Q: What is the target?

A: Trafficking protein particle complex subunit 2, part of the TRAPP complex involved in vesicle transport. The site is a largely helical surface with neighboring loops and strands, mixing hydrophobic and acidic side chains.

Q: The target sequence is: MNSFFVMVGSDDTLLFENQVINNGKAASLASVGLSSGMDKADQKDVLTHFVLFSALDVVDEEMWRTQNMFLRKVDKFEEWEVSAFVTAGNIRFLILHDARNDDGIRTFFTRVYDLYMKMALNPFYKLNSPITSPSFAAKVRALADEHL

The starting minibinder, 94 residues long, is: DDDEELDEEQERFVMKIIKRLLRYLKRRNRRDDDDDDDHHHHGGGSLSWRRRALGRMLELVEELARSNSVLQRQIIKAKRHFEKQRRRRERRRQ

How should the outcomes be read?

A: All structures and shifts in binding are computed, and none has been checked by measurement. Each design changes the binder and is compared with the best design so far, initially the starting one.

Q: What do Gln10Lys, Arg20Ile and Leu21Met in the first helix do, with Leu64Gly in the second?

A: The set is predicted to be harmful. Lys10 loses glutamine's hydrogen bond to the target's Gly33 backbone. Ile20 still lies against the target's Phe50 and Phe77 but cannot replace arginine's bonds to Ser54 and Asp75. Met21 keeps the Phe50 contact, while Gly64 only grazes the target's Leu34. Any of these losses could matter.

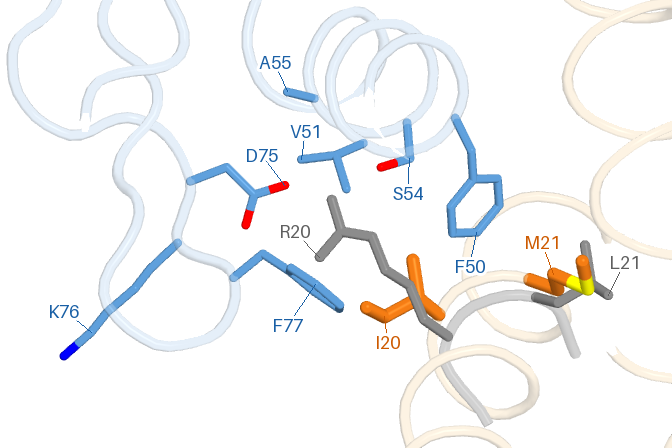
Arg20Ile and Leu21Met near the target's Phe50, Ser54, Asp75 and Phe77, with old side chains gray, new ones orange and target residues blue. The close-ups each come from a single predicted structure, whose polar contacts are dashed; the discussion ignores those that don't recur across predictions.

Q: What about Gln10Ile with Arg56His in the second helix?

A: This pair is computed to be unfavorable. Ile10 touches the target's Val32 but gives up Leu34 and the Gly33 hydrogen bond. His56, shorter and mostly uncharged, stays against the target's Val46 without arginine's salt bridge to Asp45.

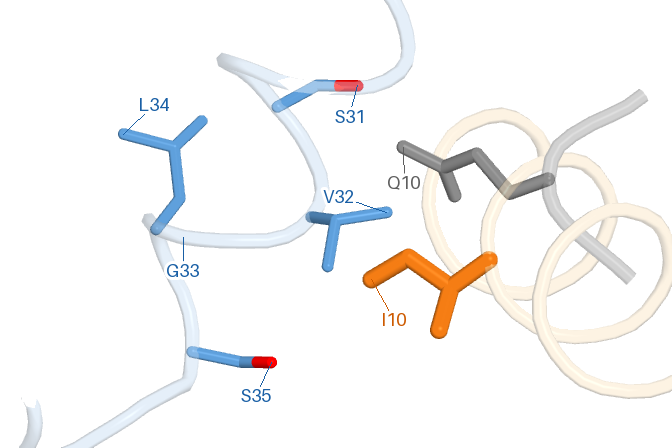
Gln10Ile beside the target's Val32, Gly33 and Leu34.

Q: And Ile17Leu, Arg20Met and Leu21Ile in the first helix, plus Arg50Val in the second?

A: Together they are predicted to be harmful. Leu17 adds the target's Leu47, Met20 adds Val51, Ile21 keeps Phe50 and Val50 meets Phe53. However, position 20 loses its bonds to the target's Ser54 and Asp75, and position 50 its salt bridges to Asp12 and Asp57. The added hydrophobic contact apparently does not cover the combined cost.

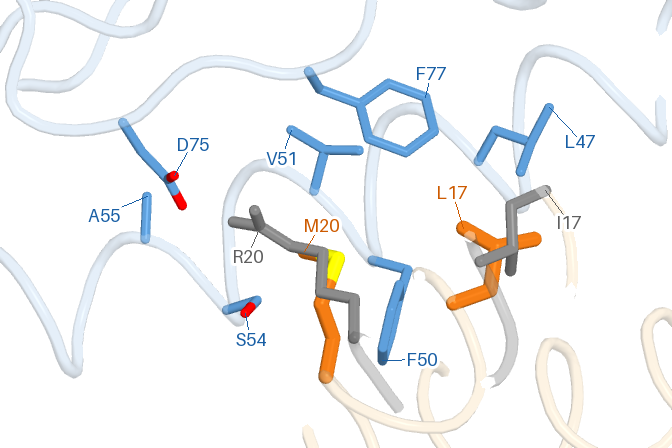
Arg20Met and Ile17Leu among the target's Leu47, Phe50, Val51, Asp75 and Phe77.

Q: How does Ile17Met fare with the loop change His40Asn?

A: It is predicted to be harmless, with no clear gain, so the starting design stays. Flexible Met17 reaches the target's Leu29 and Leu47 as well as Phe77, but the binder's Phe13 loses the target's Leu34. Neither residue at position 40 makes lasting contact.

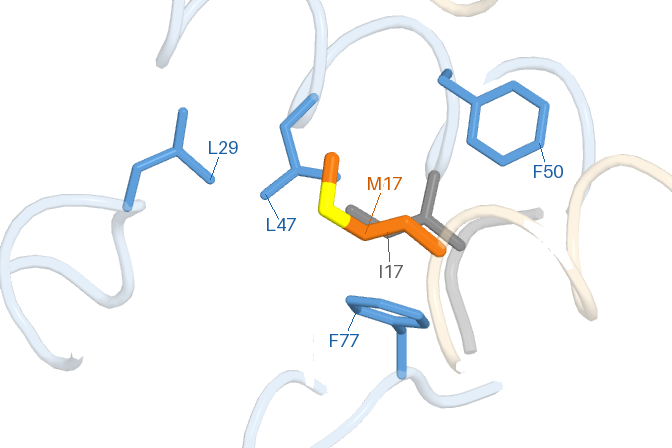
Ile17Met with the target's Leu29, Leu47, Phe50 and Phe77.

Q: What happens with Gln10Asn and Leu64Met?

A: The result is computed to be unfavorable. Asparagine keeps the amide but is a carbon shorter, and the hydrogen bond to the target's Gly33 disappears. Both new residues touch the target's Val32 and lose Leu34, as does the binder's Phe13 in the latter case, suggesting a looser hold on that loop.

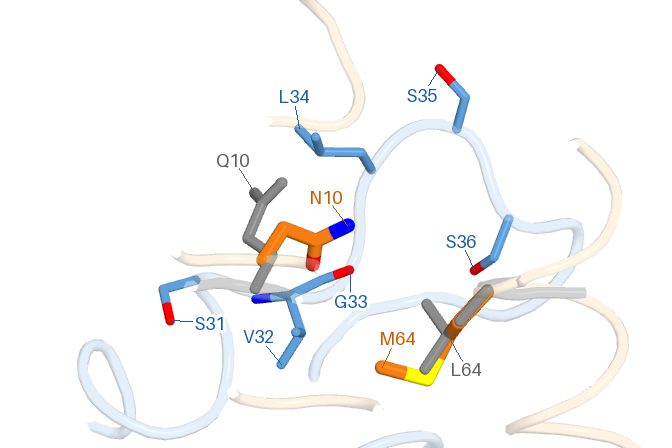
Gln10Asn and Leu64Met around the target's Val32, Gly33 and Leu34.

Q: What of Gly44Arg, in the loop before the second helix, with Arg50Ile?

A: These changes are predicted to be helpful, giving a new best design so far. Ile50 trades salt bridges with the target's Asp12 and Asp57 for contact with Phe53, and the binder's Trp49 gains a hydrogen bond to the Asp12 backbone. Arg44 has no stable partner here, though its charge may suit the acidic surroundings. Val50 made similar contacts in a design that fared worse, so the accompanying changes may matter.

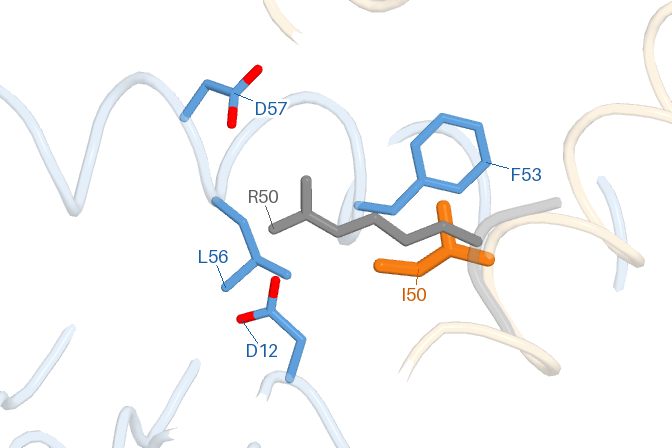
Arg50Ile near the target's Asp12, Phe53 and Asp57.

Q: Building on that, what do Arg27Tyr in the first helix and Ala53Asn in the second do?

A: They are predicted to be very harmful, and the binder can no longer be placed reliably. Previously Arg27 touched the target's Asp57, and Ala53 its Phe53. Removing a positive charge near an acid or pressing an amide against an aromatic ring could be costly, but there are no dependable new contacts to tell.

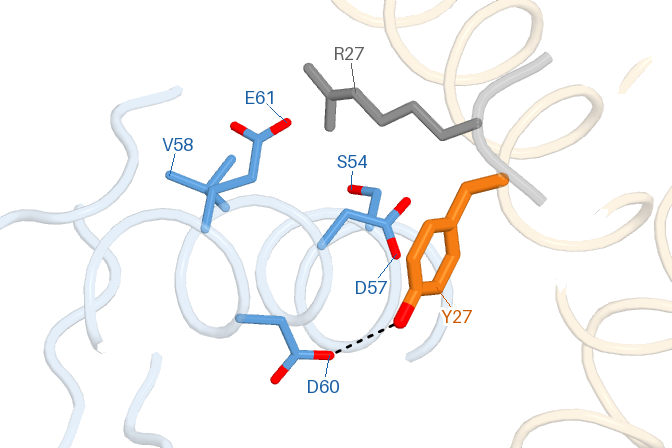
Arg27Tyr with the target's Asp57, Asp60 and Glu61.

Q: And Lys16Gln and Tyr24Trp in the first helix, with Leu54Phe and Met57Phe in the second?

A: This design is computed to be strongly unfavorable. Gln16 touches the target's Phe77 but forfeits the Glu78 salt bridge. Trp24 keeps the target's Phe53 and loses Asp57, Phe54 hardly reaches Phe53, and Phe57 loses Leu47. The larger rings make fewer contacts, suggesting that they fit poorly.

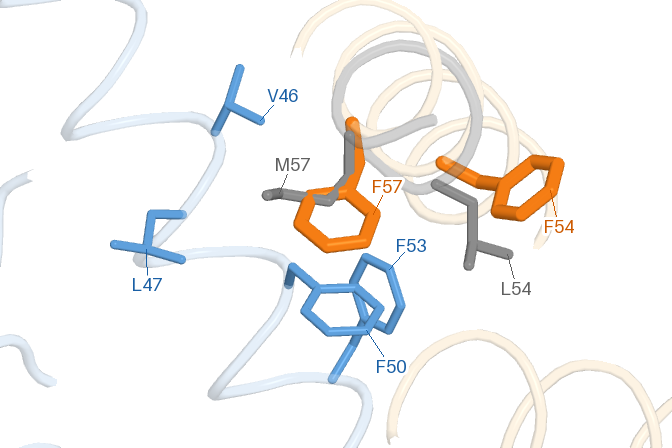
Met57Phe and Leu54Phe facing the target's Val46, Leu47, Phe50 and Phe53.

Q: What about Ser46Gly in the loop, with Met57Leu?

A: The pair is predicted to be harmless, with too little difference to be kept. Gly46 lacks serine's hydrogen bond to the target's Asp11 backbone and only brushes that loop. Leu57 holds the target's Val46 and Phe50 but not Leu47. Small gains by the binder's Gln10 and Tyr24 may compensate.

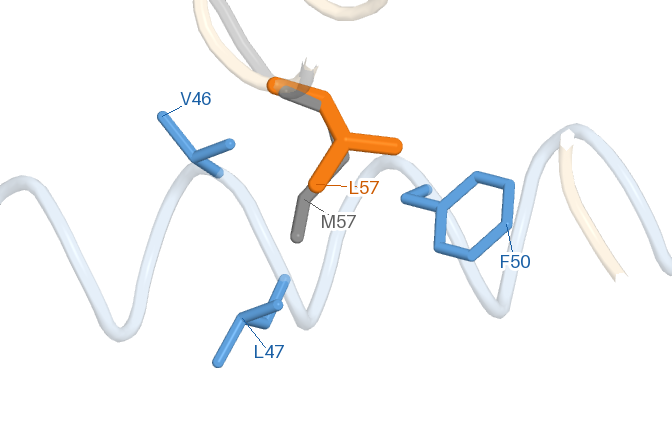
Met57Leu beside the target's Val46, Leu47 and Phe50.

Q: How do Arg28Tyr, in the first helix, and Arg56Leu fare?

A: They are predicted to be harmful. Arg28 bridged to the target's Asp12 and Asp57, whereas Tyr28 finds no lasting partner. Leu56 retains the target's Val46 but loses the salt bridge to Asp42. These acidic patches seem to favor positive partners.

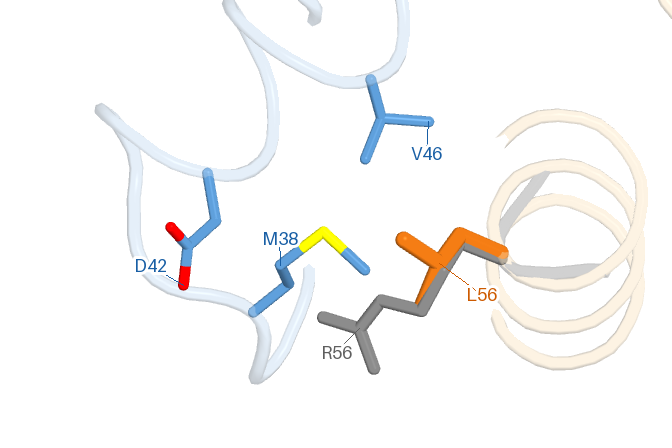
Arg56Leu near the target's Met38, Asp42 and Val46.

Q: What follows from Ile17Met, Leu21Ile and Ser46Gln, with Glu63Gln in the second helix?

A: The combination is computed to be unfavorable. Met17 loses the target's Phe77, while Ile21 keeps Phe50. Gln46 touches the target's Asp11 and Thr13 without serine's hydrogen bond. Gln63 still bonds to the target's Gly37 backbone but lets go of Ser36. No single loss can be blamed.

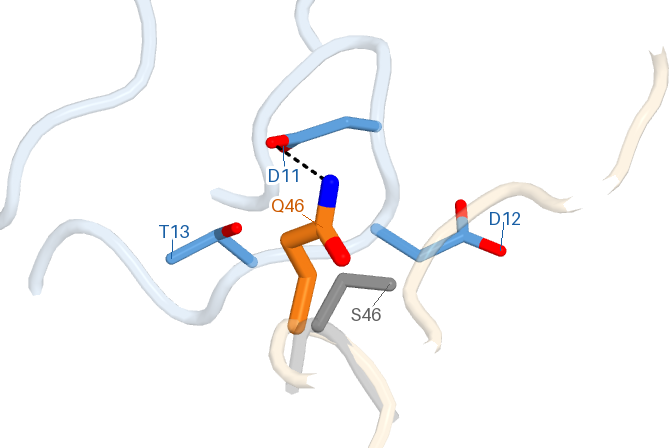
Ser46Gln beside the target's Asp11, Asp12 and Thr13.

Q: And Arg20Lys, Ser46Gly, Ala53Thr and Met57Leu?

A: This set is predicted to be helpful and becomes the best design so far. Lys20 loses arginine's hydrogen bonds but keeps the target's Phe50, Phe77 and the Asp75 salt bridge. Where alanine touched only the target's Phe53, Thr53 also meets Val46, His49 and Phe50. Gly46 and Leu57 behave much as they did in the earlier neutral pair, which points to Lys20 or Thr53, plausibly threonine's fuller fit.

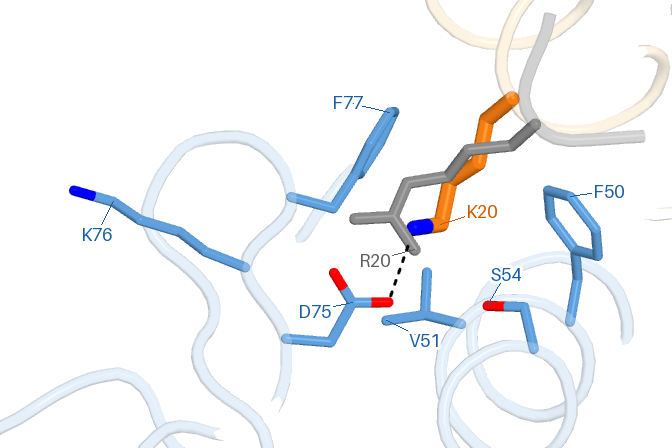
Arg20Lys among the target's Phe50, Ser54, Asp75 and Phe77.

Q: What about Leu47Arg in the loop and Leu54Ile?

A: The pair is computed to be favorable and is carried forward. Leucine at 47 merely touched the target's Asp12, while arginine adds a salt bridge, and the binder's Gly46 gains a backbone hydrogen bond with the target's Asp11. Ile54 keeps the target's Phe53 but loses Phe50. Better anchoring of the loop is the likelier explanation, though neither change appears alone.

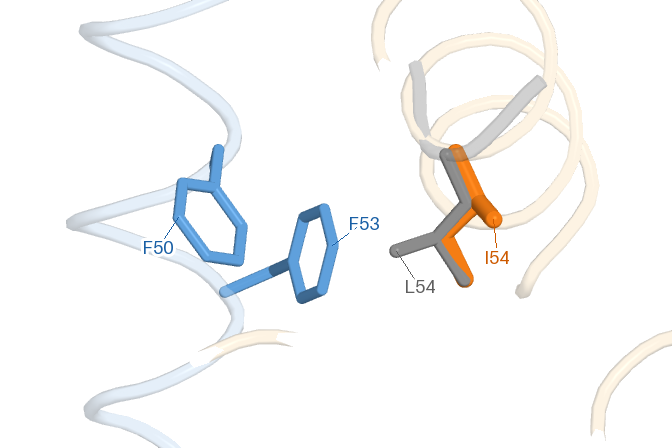
Leu54Ile against the target's Phe50 and Phe53.

Q: What do Glu9Lys, in the first helix, and Gly46Leu do?

A: They are predicted to be severely harmful. Lys9 loses glutamate's contact with the target's Val32. Leu46 touches the target's Asp12 and Leu56, but the backbone bond to Asp11 is gone. The binder's Gln10 also swaps its bonds to the target's Val32 and Gly33 for one to Ser35. Bulk in the loop may be shifting the binder.

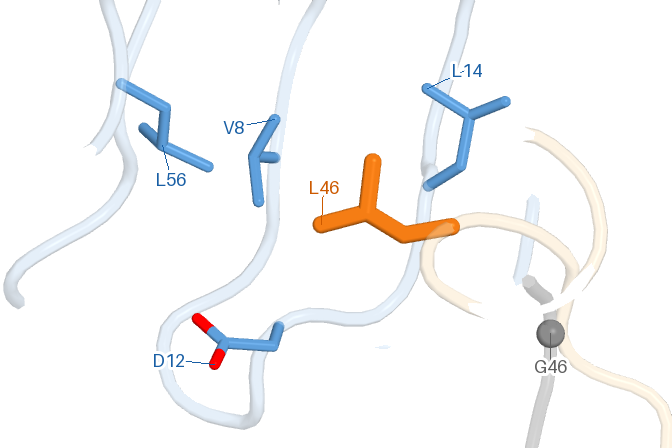
Gly46Leu near the target's Val8, Asp12, Leu14 and Leu56, with the old binder laid onto the new pose.

Q: And Asp33Glu, Arg52Ser, Glu63Asp and Ser69Pro, spread over the three helices?

A: They are computed to be neutral and are not kept. Binder positions 33, 52 and 69 make no persistent target contact before or after. Asp63 preserves glutamate's hydrogen bonds to the target's Ser36 and Gly37, so a shorter acid appears sufficient.

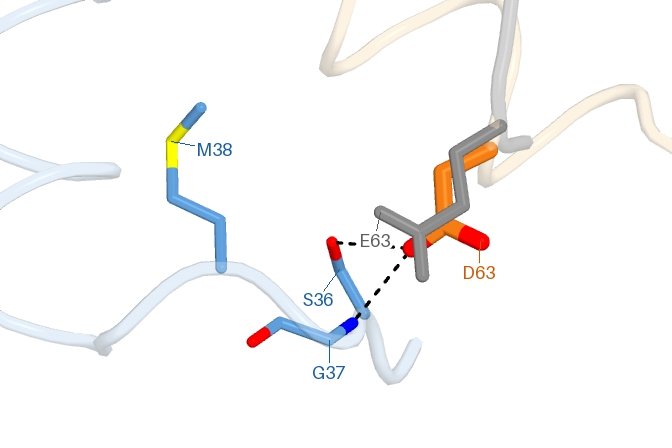
Glu63Asp beside the target's Ser36, Gly37 and Met38.

Q: How about Gln10Trp, Phe13Trp and Arg31His in the first helix, with Leu57Ile?

A: The set is predicted to be harmful. Trp10 keeps the target's Leu34 but loses the backbone bonds to Val32 and Gly33. Trp13 exchanges the target's Leu34 for Leu47, which Ile57 also gains. His31 gives up the salt bridge to the target's Asp57 and only skims Glu61. The polar losses probably outweigh the new hydrophobic contacts.

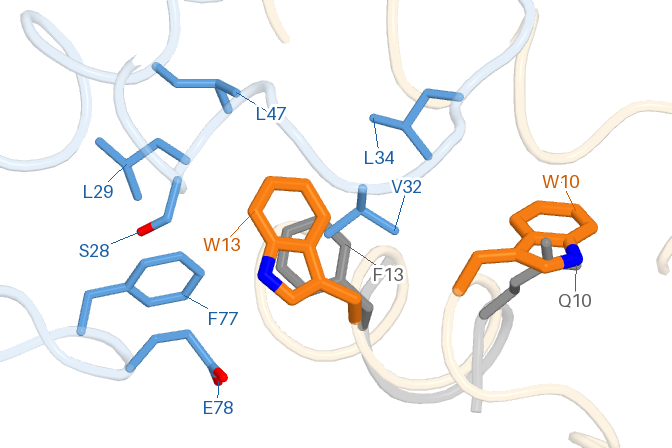
Phe13Trp and Gln10Trp among the target's Leu29, Val32, Leu34, Leu47 and Phe77.

Q: Which design is best overall?

A: The one completed by Leu47Arg and Leu54Ile, which also carries Arg20Lys, Gly44Arg, Ser46Gly, Arg50Ile, Ala53Thr and Met57Leu. It is predicted to bind far better than the start, with a confidently modelled interface.

Its sequence is: DDDEELDEEQERFVMKIIKKLLRYLKRRNRRDDDDDDDHHHHGRGGRSWIRRTIGRLLELVEELARSNSVLQRQIIKAKRHFEKQRRRRERRRQ

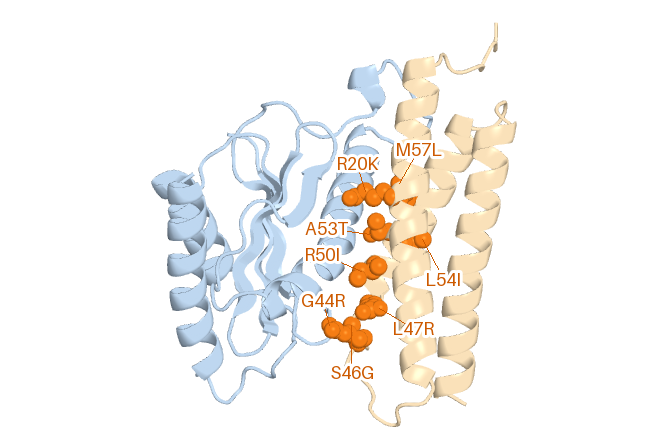
The final complex, with the target pale blue, the binder pale orange and side chains that differ from the start as orange spheres.

Q: What does this target want from a binder?

A: The predictions favor a close hydrophobic fit ringed by positive charge. The binder's Phe13, Ile17, Leu21, Tyr24 and Trp49 cover a surface including the target's Leu29, Phe50, Phe53 and Phe77. Compact Ile50, Thr53, Ile54 and Leu57 fill in along the target's Val46 to Phe53 stretch, with the binder's Leu60 and Leu64 beyond.

Around this core, they favor lysine or arginine at binder positions 16, 20, 27, 28, 31 and 56, facing the target's Glu78, Asp75, Asp57, Asp42 and Asp45. In the binder's loop, Arg44 and Arg47 both end up paired with the target's Asp12, and a small residue at 46 sits by Asp11. Gln10 and an acid at 63 bond to the target's Val32 to Gly37 stretch.

Designs fare worse when they replace the binder's Gln10, remove those rim charges, enlarge position 46 or crowd the core with bigger rings. Since the changes come in groups, these patterns are firmer than the verdict on any one residue.